Interviewer: The target is the small ribosomal subunit protein eS24 from the TACK group, possibly a single domain of it: MEEAIEVVSKVSRKSIPRREYEIKVKHAGRGIPSRAELRKMLIPNLRENPDTTVIVKILGETGLQESKVIVHAYDDRGVMELFEPGHVLRKNFQIEEKEGEEGDKG

The starting binder is a nanobody: QVQLVESGGGLVQPGGSLRLSCAASGFTVYDYNMYWVRQAPGKGPEWLSHMFAYSDETKYTDSVKGRFTISRDNAKNTLYLQMNSLKPDDTAVYYCVAENPDYPEDIYWGQGTQVTVSS

This is the structural model for those sequences.
């Protein structure tokens, strides 16, 4: 994969115990990468624990060569499960193989 | 001006119940991520429960699951925490916390209400 990754910002919250990342991903002539593909590409690059890290949003537009990806990383799974909505957790951890095709129902 | 005012704390015996209220002004509670957090003497803050913005979804930490219930009354712009089967370990100052999901630096804490569980 030849996608270029730029970490636009990283914020460690004082009150809410998580790190928040804003990342640009260039997807050279391809559509927006799936959440599963982004997890495999981004989480090791951020040096975060995949079991306590979620991709929250993927923001792209038709015709753009890049997408903005919002990532939340935690030190503890119980804390992550307290803060993240169920649909985010399901898309990151209980991914049905048709996730990209079924998409966001909301 | 955003304001959160907790009430309903007090002294209660083990096994008892209390209902905490958090009256909000300056924003709509439905539009914010709303939390209950407690801080016991000599301990860091413990995040207990979350009522999600724009949703009826709720989450609880393991220490309070099955005993505490978060709820929201949008007409009164008020958040609640029903606390049942209280234990001495539940003794703490309880805070209502509001987070704007679109502006995460907009996070607000109430002044807190003391809950004491003692024989």
């Amino acid at each position: 994969m030849e996608e270029a990754i730029e970490v636009v910002s990283k914020v460690s919250r004082k009150s809410i115990p998580r790190r928040e990342y804003e990342i640009k991903v260039k997807h050279a002539g391809r559509g927006i990468p799936s959440r599963a593909e982004l997890r495999k590409m981004l989480i090791p690059n951020l040096r975060e624990n995949p079991d306590t890290t979620v991709i929250v949003k993927i923001l792209g537009e038709t015709g753009l060569q890049e997408s903005k990806v919002i990532v939340h990383a935690y030190d503890d799974r119980g804390v992550m499960e307290l803060f993240e909505p169920g649909h985010v957790l399901r898309k990151n951890f209980q991914i049905e193989e048709k996730e990209g095709e079924e998409g966001d129902k909301g | 001006q955003v304001q959160l005012v907790e009430s309903g704390g007090g002294l209660v015996q083990p096994g008892g119940s209390l209902r905490l209220s958090c009256a909000a002004s300056g924003f709509t509670v439905y539009d914010y991520n709303m939390y209950w957090v407690r801080q016991a003497p000599g301990k860091g803050p413990e995040w207990l429960s979350h009522m999600f913005a724009y949703s009826d979804e709720t989450k609880y930490t393991d220490s309070v699951k099955g005993r505490f219930t978060i709820s929201r009354d949008n007409a009164k712009n008020t958040l609640y925490l029903q606390m049942n089967s209280l234990k001495p370990d539940d003794t703490a100052v309880y805070y209502c916390v509001a987070e704007n999901p679109d502006y995460p630096e907009d996070i607000y804490w109430g002044q807190g209400t003391q809950v004491t569980v003692s024989s």

Where do they meet?

Designer: At two stretches of the target, the loop from Arg13 to Arg18 and the segment from Glu81 to Gly86. Numbering is sequential along each chain, not an antibody scheme. The binder's Tyr35, Trp47, His50 and Phe52 surround target Phe83, while its CDR3 residues Glu99 and Ile107 lie against target Ile16. Structures and outcomes alike are computed rather than measured, with each effect resting on how a structure prediction model rates the interface. Each trial is compared with the template, the best design so far.

Interviewer: The first trial combines F52W in CDR2 with I107Y in CDR3. What happens?

Designer: The pair is predicted to destabilize the complex severely. Binder Phe52 rests on target Phe83, Glu84 and Pro85, and binder Ile107 on target Ile16. Both replacements are bulkier and may crowd those surfaces, but the variant has no reliable pose in which to check.

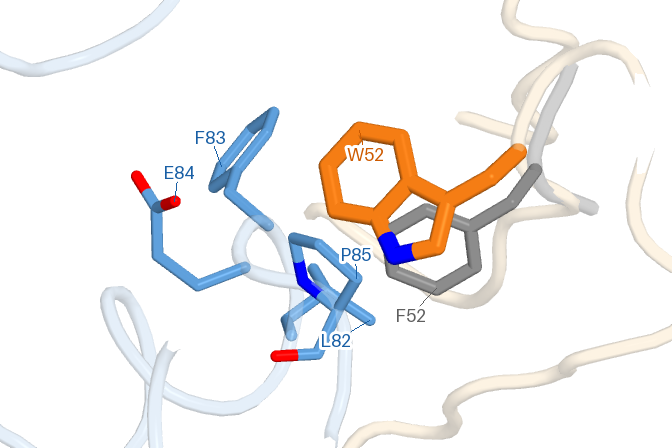
F52W overlaid on the template's pose, with the old side chain gray, the new one orange and target Leu82 to Pro85 blue. The close-ups each come from a single predicted structure, whose polar contacts are dashed; the text goes by what most predictions agree on, which may be fewer bonds.

Interviewer: And F52A with I107L?

Designer: That is computed to be strongly unfavorable. Alanine removes the ring that covers target Phe83 to Pro85, while leucine keeps a hydrocarbon of the same size at 107. The missing ring seems the likelier cause, though the binder's placement is uncertain and neither change is isolated.

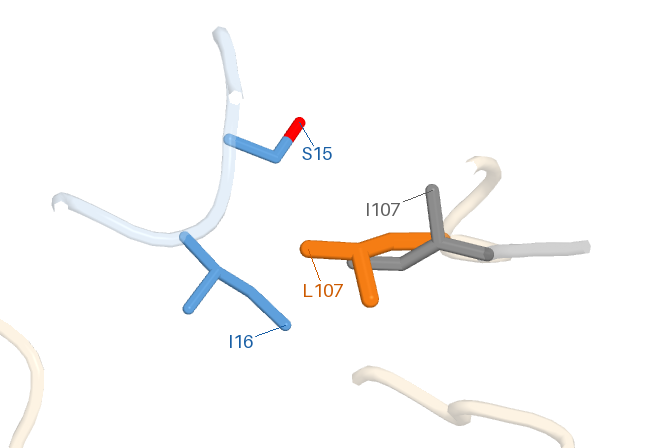
I107L overlaid on the template's pose, beside target Ser15 and Ile16.

Interviewer: What about F52Y with P104R in CDR3?

Designer: A large destabilization is predicted again. Tyrosine adds only a hydroxyl to the ring at 52, whereas arginine puts a positive charge where binder Pro104 grazes target Arg13. Either a buried hydroxyl or charge repulsion could be costly, and there is no dependable structure to distinguish them.

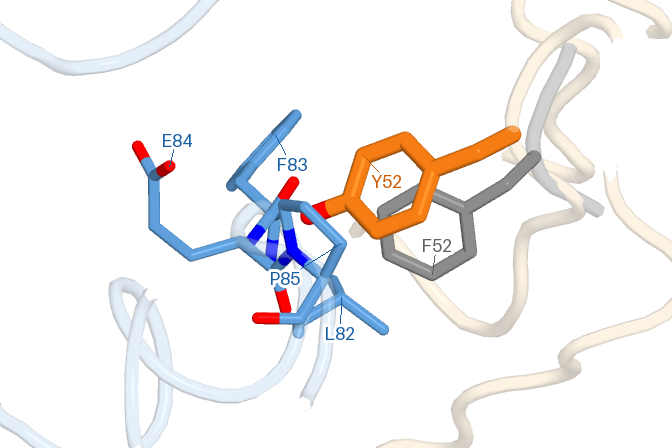
F52Y overlaid on the template's pose, beside target Leu82 to Pro85.

Interviewer: How does P104D do alone?

Designer: It is computed to be about neutral, so the template stays. The aspartate sits near target Glu20, a like charge, while binder Glu105 gains a salt bridge to target Arg13. The two effects may cancel.

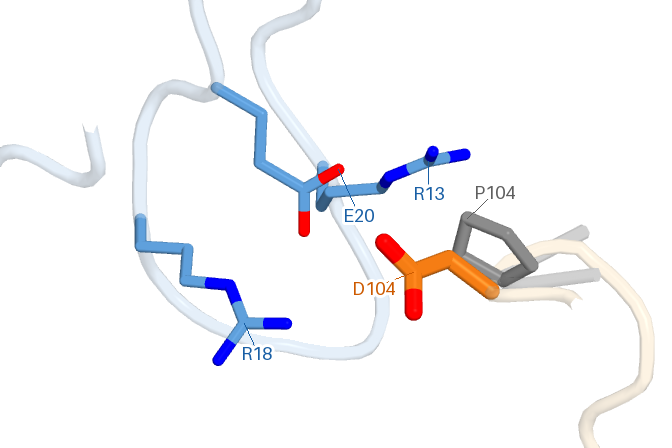
P104D with target Arg13, Arg18 and Glu20.

Interviewer: Next come Y35T in CDR1, and F52G and E57I in CDR2.

Designer: Together they are predicted to destabilize the complex greatly. Two of the rings around target Phe83 disappear. So does binder Glu57, which lies on target Pro85 and hydrogen-bonds to the Gly86 backbone, something an isoleucine side chain cannot do. No convincing pose emerges, and any of the three losses could contribute.

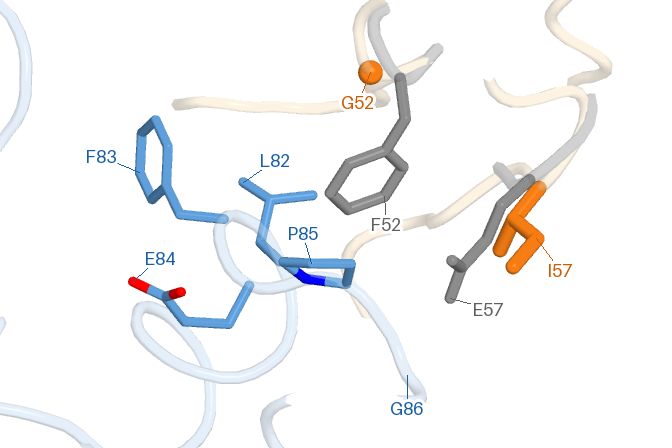
E57I and F52G overlaid on the template's pose, along target Leu82 to Gly86.

Interviewer: What do E57H and E105F give?

Designer: A highly unfavorable prediction. Histidine may fail to reproduce the glutamate's bond to target Gly86, and phenylalanine removes a CDR3 acid that brushes target Arg13. Both explanations are inferences, because the new contacts cannot be placed with confidence.

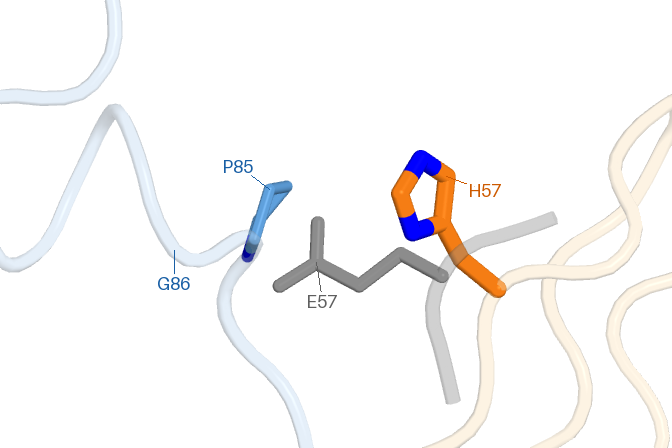
E57H beside target Pro85 and Gly86.

Interviewer: And Y103S with P104A, both in CDR3?

Designer: These are predicted to stabilize the complex, and both enter the template. Position 103 has no consistent target contact before or after, but binder Ala104 settles against target Arg13, which the proline hardly reaches. Replacing the rigid proline may let the loop fit more closely, although the serine could help indirectly.

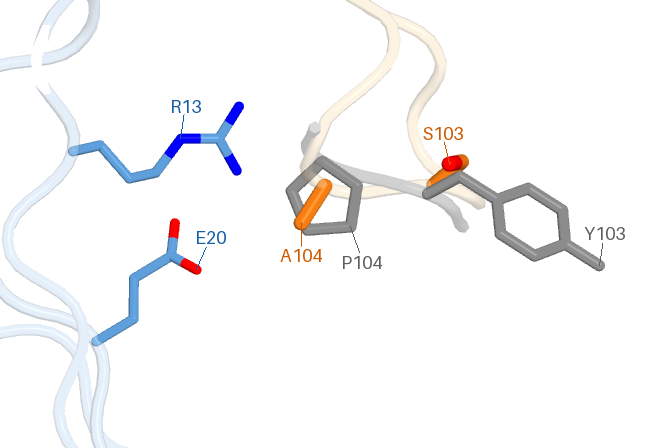
P104A and Y103S with target Arg13 and Glu20.

Interviewer: On that template, what follows from F52M, E99A and A104G?

Designer: The computed effect is strongly unfavorable. Binder Glu99 lies on target Ile16 and forms a salt bridge with Arg18, which alanine cannot keep. Methionine trades the flat ring at 52 for a flexible chain, and glycine removes the methyl group beside target Arg13. With the pose unresolved, the blame cannot be divided.

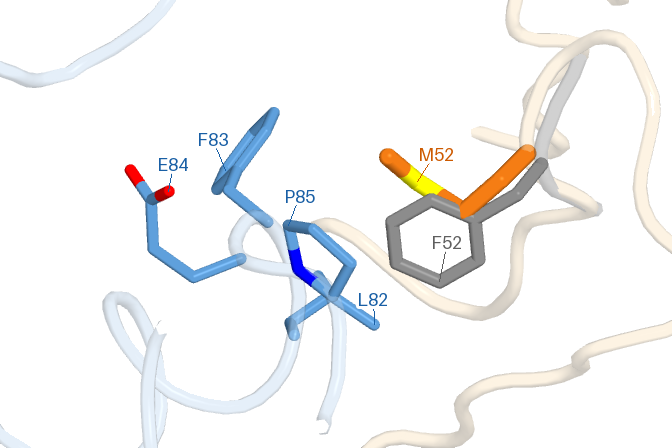
F52M overlaid on the template's pose, beside target Leu82 to Pro85.

Interviewer: What about Y35I with E99R?

Designer: They are predicted to destabilize the complex sharply. Isoleucine takes an aromatic neighbor away from target Phe83, and arginine reverses the charge facing target Arg18. Turning attraction into repulsion is a plausible cause, but the variant yields no trustworthy arrangement to confirm it.

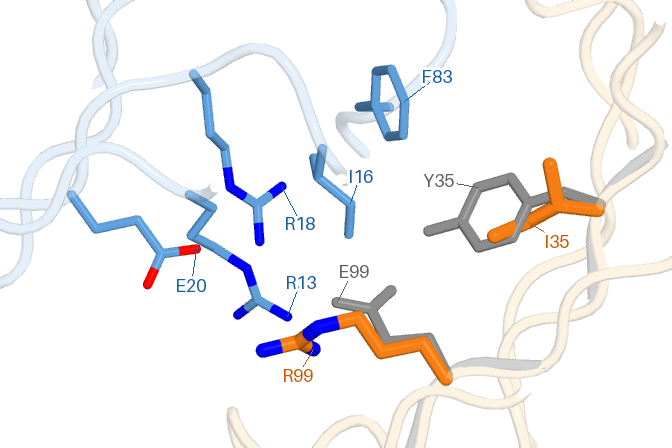
E99R and Y35I overlaid on the template's pose, near target Ile16, Arg18 and Phe83.

Interviewer: And Y35R by itself?

Designer: This change is computed to be favorable and is carried forward. Binder Arg35 still lies against target Phe83 and adds a hydrogen bond to its backbone. Binder Lys59 gains a bond to the backbone of target Glu84, while binder His50 exchanges its bond to target Leu82 for simple packing. Like charges do approach, binder Arg35 to target Arg18 and binder Glu99 to target Glu20, so the new bonds presumably outweigh the repulsion. Position 35 evidently need not be aromatic.

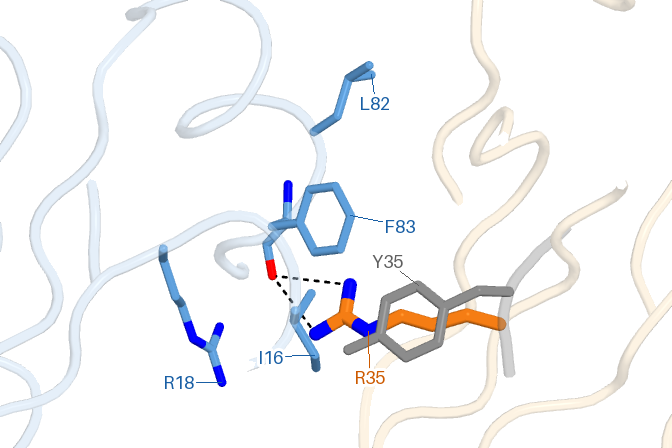
Y35R with target Ile16, Arg18, Leu82 and Phe83.

Interviewer: What does D102E do in CDR3?

Designer: Predicted stability is essentially unchanged, and the template keeps Asp102. Either acid lies against target Lys57 and forms a salt bridge with it, so the extra methylene seems to add nothing.

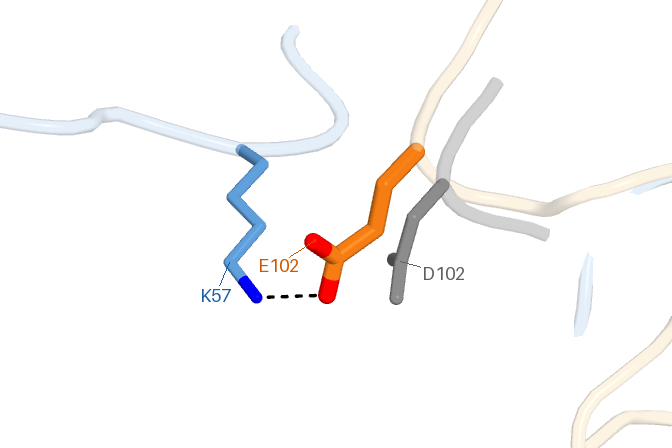
D102E beside target Lys57.

Interviewer: How about H50K and K59R in CDR2?

Designer: That combination is computed to be very unfavorable. Binder His50 rests on target Leu82 and Phe83, while binder Lys59 touches Leu82 and bonds to the target backbone at Glu81 and Glu84. Lysine lacks histidine's ring, and arginine presents its hydrogen-bond donors differently from lysine. Either could spoil the fit, though the variant's pose is too uncertain to tell.

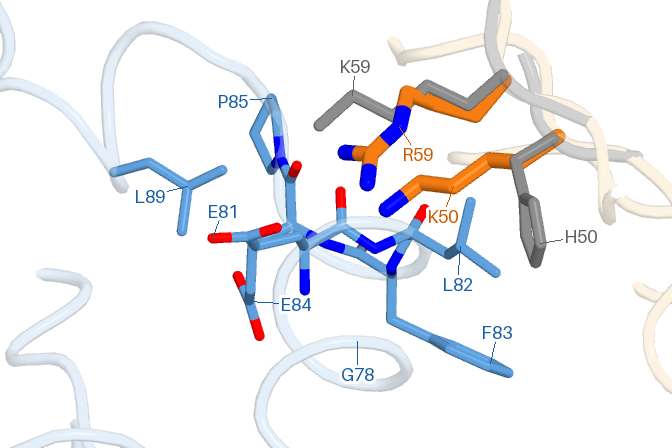
K59R and H50K overlaid on the template's pose, near target Glu81 to Pro85.

Interviewer: And E57D with I107E?

Designer: The prediction is a large destabilization. The shorter Asp57 loses its hold on target Pro85 and Gly86. Binder Glu107 gives up the isoleucine's contact with target Ile16 but gains a salt bridge to Arg13 and a hydrogen bond to Ser15. Binder Arg35 also loses its bond to target Phe83, although it and Trp47 pick up some packing. The lost reach at 57 looks the likelier problem, but the trial does not isolate it.

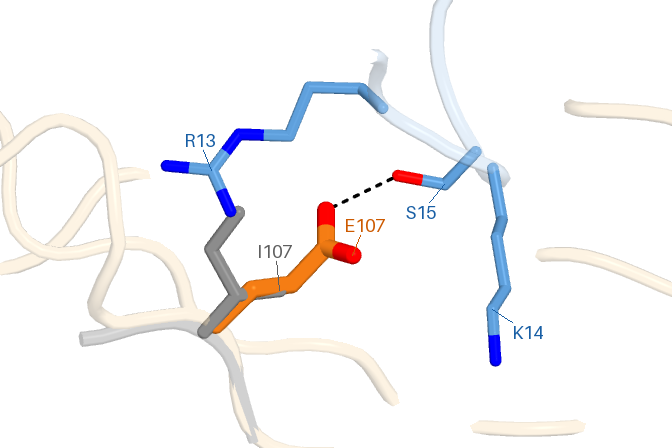
I107E with target Arg13, Lys14 and Ser15, the old binder overlaid on the new pose.

Interviewer: What comes of R35Y, Y54G and I107D?

Designer: The three are predicted to stabilize the complex and pass into the template. Binder Asp107 leaves target Ile16 to lie against Arg13 and Ser15, forming a salt bridge with the first and a hydrogen bond with the second. The restored Tyr35 covers target Ile16 and Phe83, without arginine's backbone bond or its charge near Arg18. Position 54, in CDR2, has no lasting contact either way.

Elsewhere, binder His50 regains its bond to target Leu82, the backbone of binder Asn100 bonds to target Arg13, and binder Ala104 trades target Glu20 for Val11. Binder Lys59 loses its Glu84 bond, and binder Asp102 its salt bridge. An acid at 107 plausibly suits this basic target loop, but the credit belongs to the set.

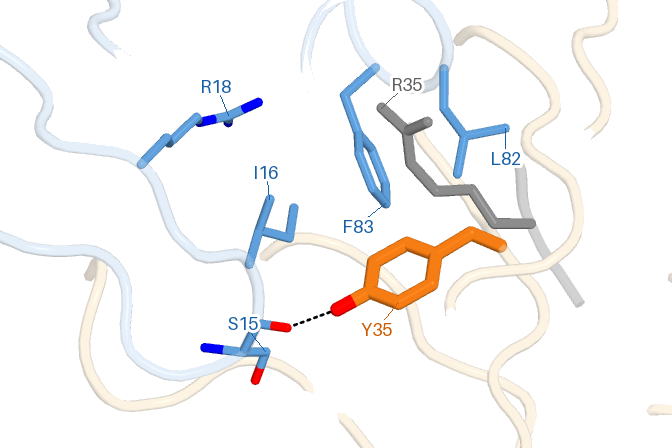
R35Y with target Ser15, Ile16, Arg18, Leu82 and Phe83.

Interviewer: And A104W with E105D?

Designer: The pair is computed to be favorable, and both are kept. Binder Trp104 lies on target Val11, without alanine's contact with Arg13 or its backbone bond to Lys14. Position 105 stays marginal, skimming target Arg13 instead of Lys14. Binder Ser103 gains hydrogen bonds to target Arg13 and Glu20, and binder Lys59 recovers its bond to target Glu84. The benefit may come from the broad ring on valine, a resettled loop, or both.

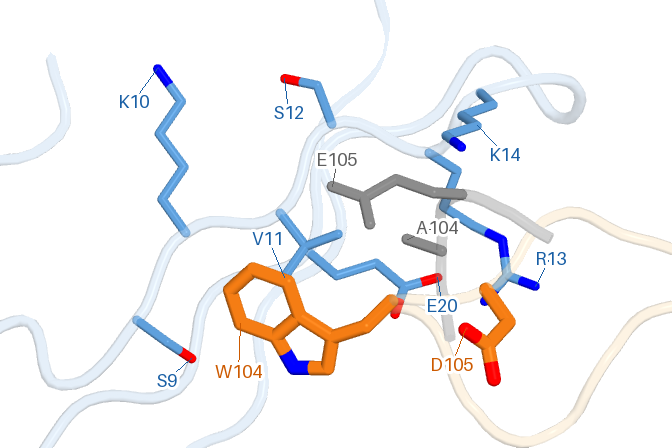
A104W and E105D with target Ser9 to Lys14 and Glu20.

Interviewer: What about D105E with D107Y?

Designer: They are predicted to destabilize the complex heavily, so the template stands. Binder Asp107 pairs with target Arg13 and, in this template, touches Ser15 and Ile16. Tyrosine removes that charge and adds bulk. Position 105 makes little contact and holds glutamate in earlier templates, so the tyrosine is the stronger suspect, though no clear pose shows why.

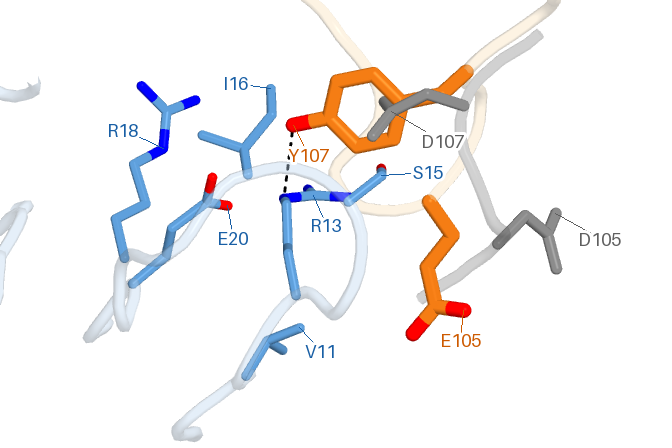
D107Y and D105E near target Arg13, Ser15 and Ile16.

Interviewer: Which design is best overall?

Designer: The one carrying Y54G, Y103S, P104W, E105D and I107D relative to the start. Its complex is predicted to be far more stable than the original, with a confidently modelled interface. Its sequence is: QVQLVESGGGLVQPGGSLRLSCAASGFTVYDYNMYWVRQAPGKGPEWLSHMFAGSDETKYTDSVKGRFTISRDNAKNTLYLQMNSLKPDDTAVYYCVAENPDSWDDDYWGQGTQVTVSS

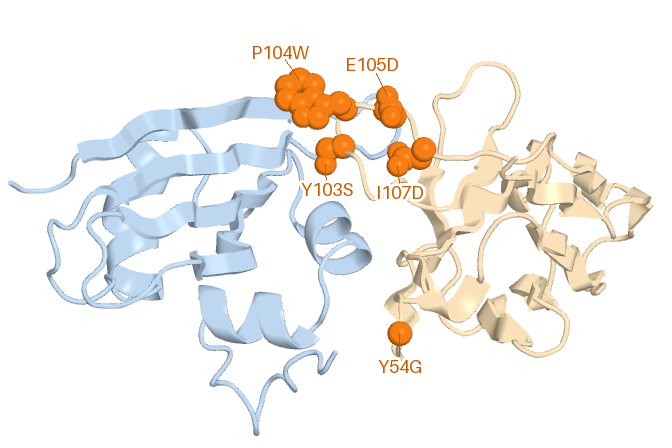
The whole final complex, with the target pale blue, the binder pale orange and side chains that differ from the start as orange spheres.

Interviewer: So what does this target want from a binder?

Designer: The predictions favor a cluster of rings around target Phe83, supplied by binder Tyr35, Trp47, His50 and Phe52, with arginine a workable alternative at 35. Beside it they favor long polar side chains that reach the target backbone, as binder Glu57 and Lys59 do.

Along the target's basic loop they favor acids, with binder Glu99 facing target Arg18 and binder Asp107 facing target Arg13. Nearby, the preferred combination is a small hydrogen-bonding residue at binder position 103 and a hydrophobic one at 104, against target Val11. Either acid serves at 102.

They argue against replacing Phe52, shortening or neutralizing Glu57, removing the acid at 99, putting tyrosine at 107, or combining H50K with K59R. Each of those warnings comes from trials with several changes, so it is firmer for the combination than for any single residue.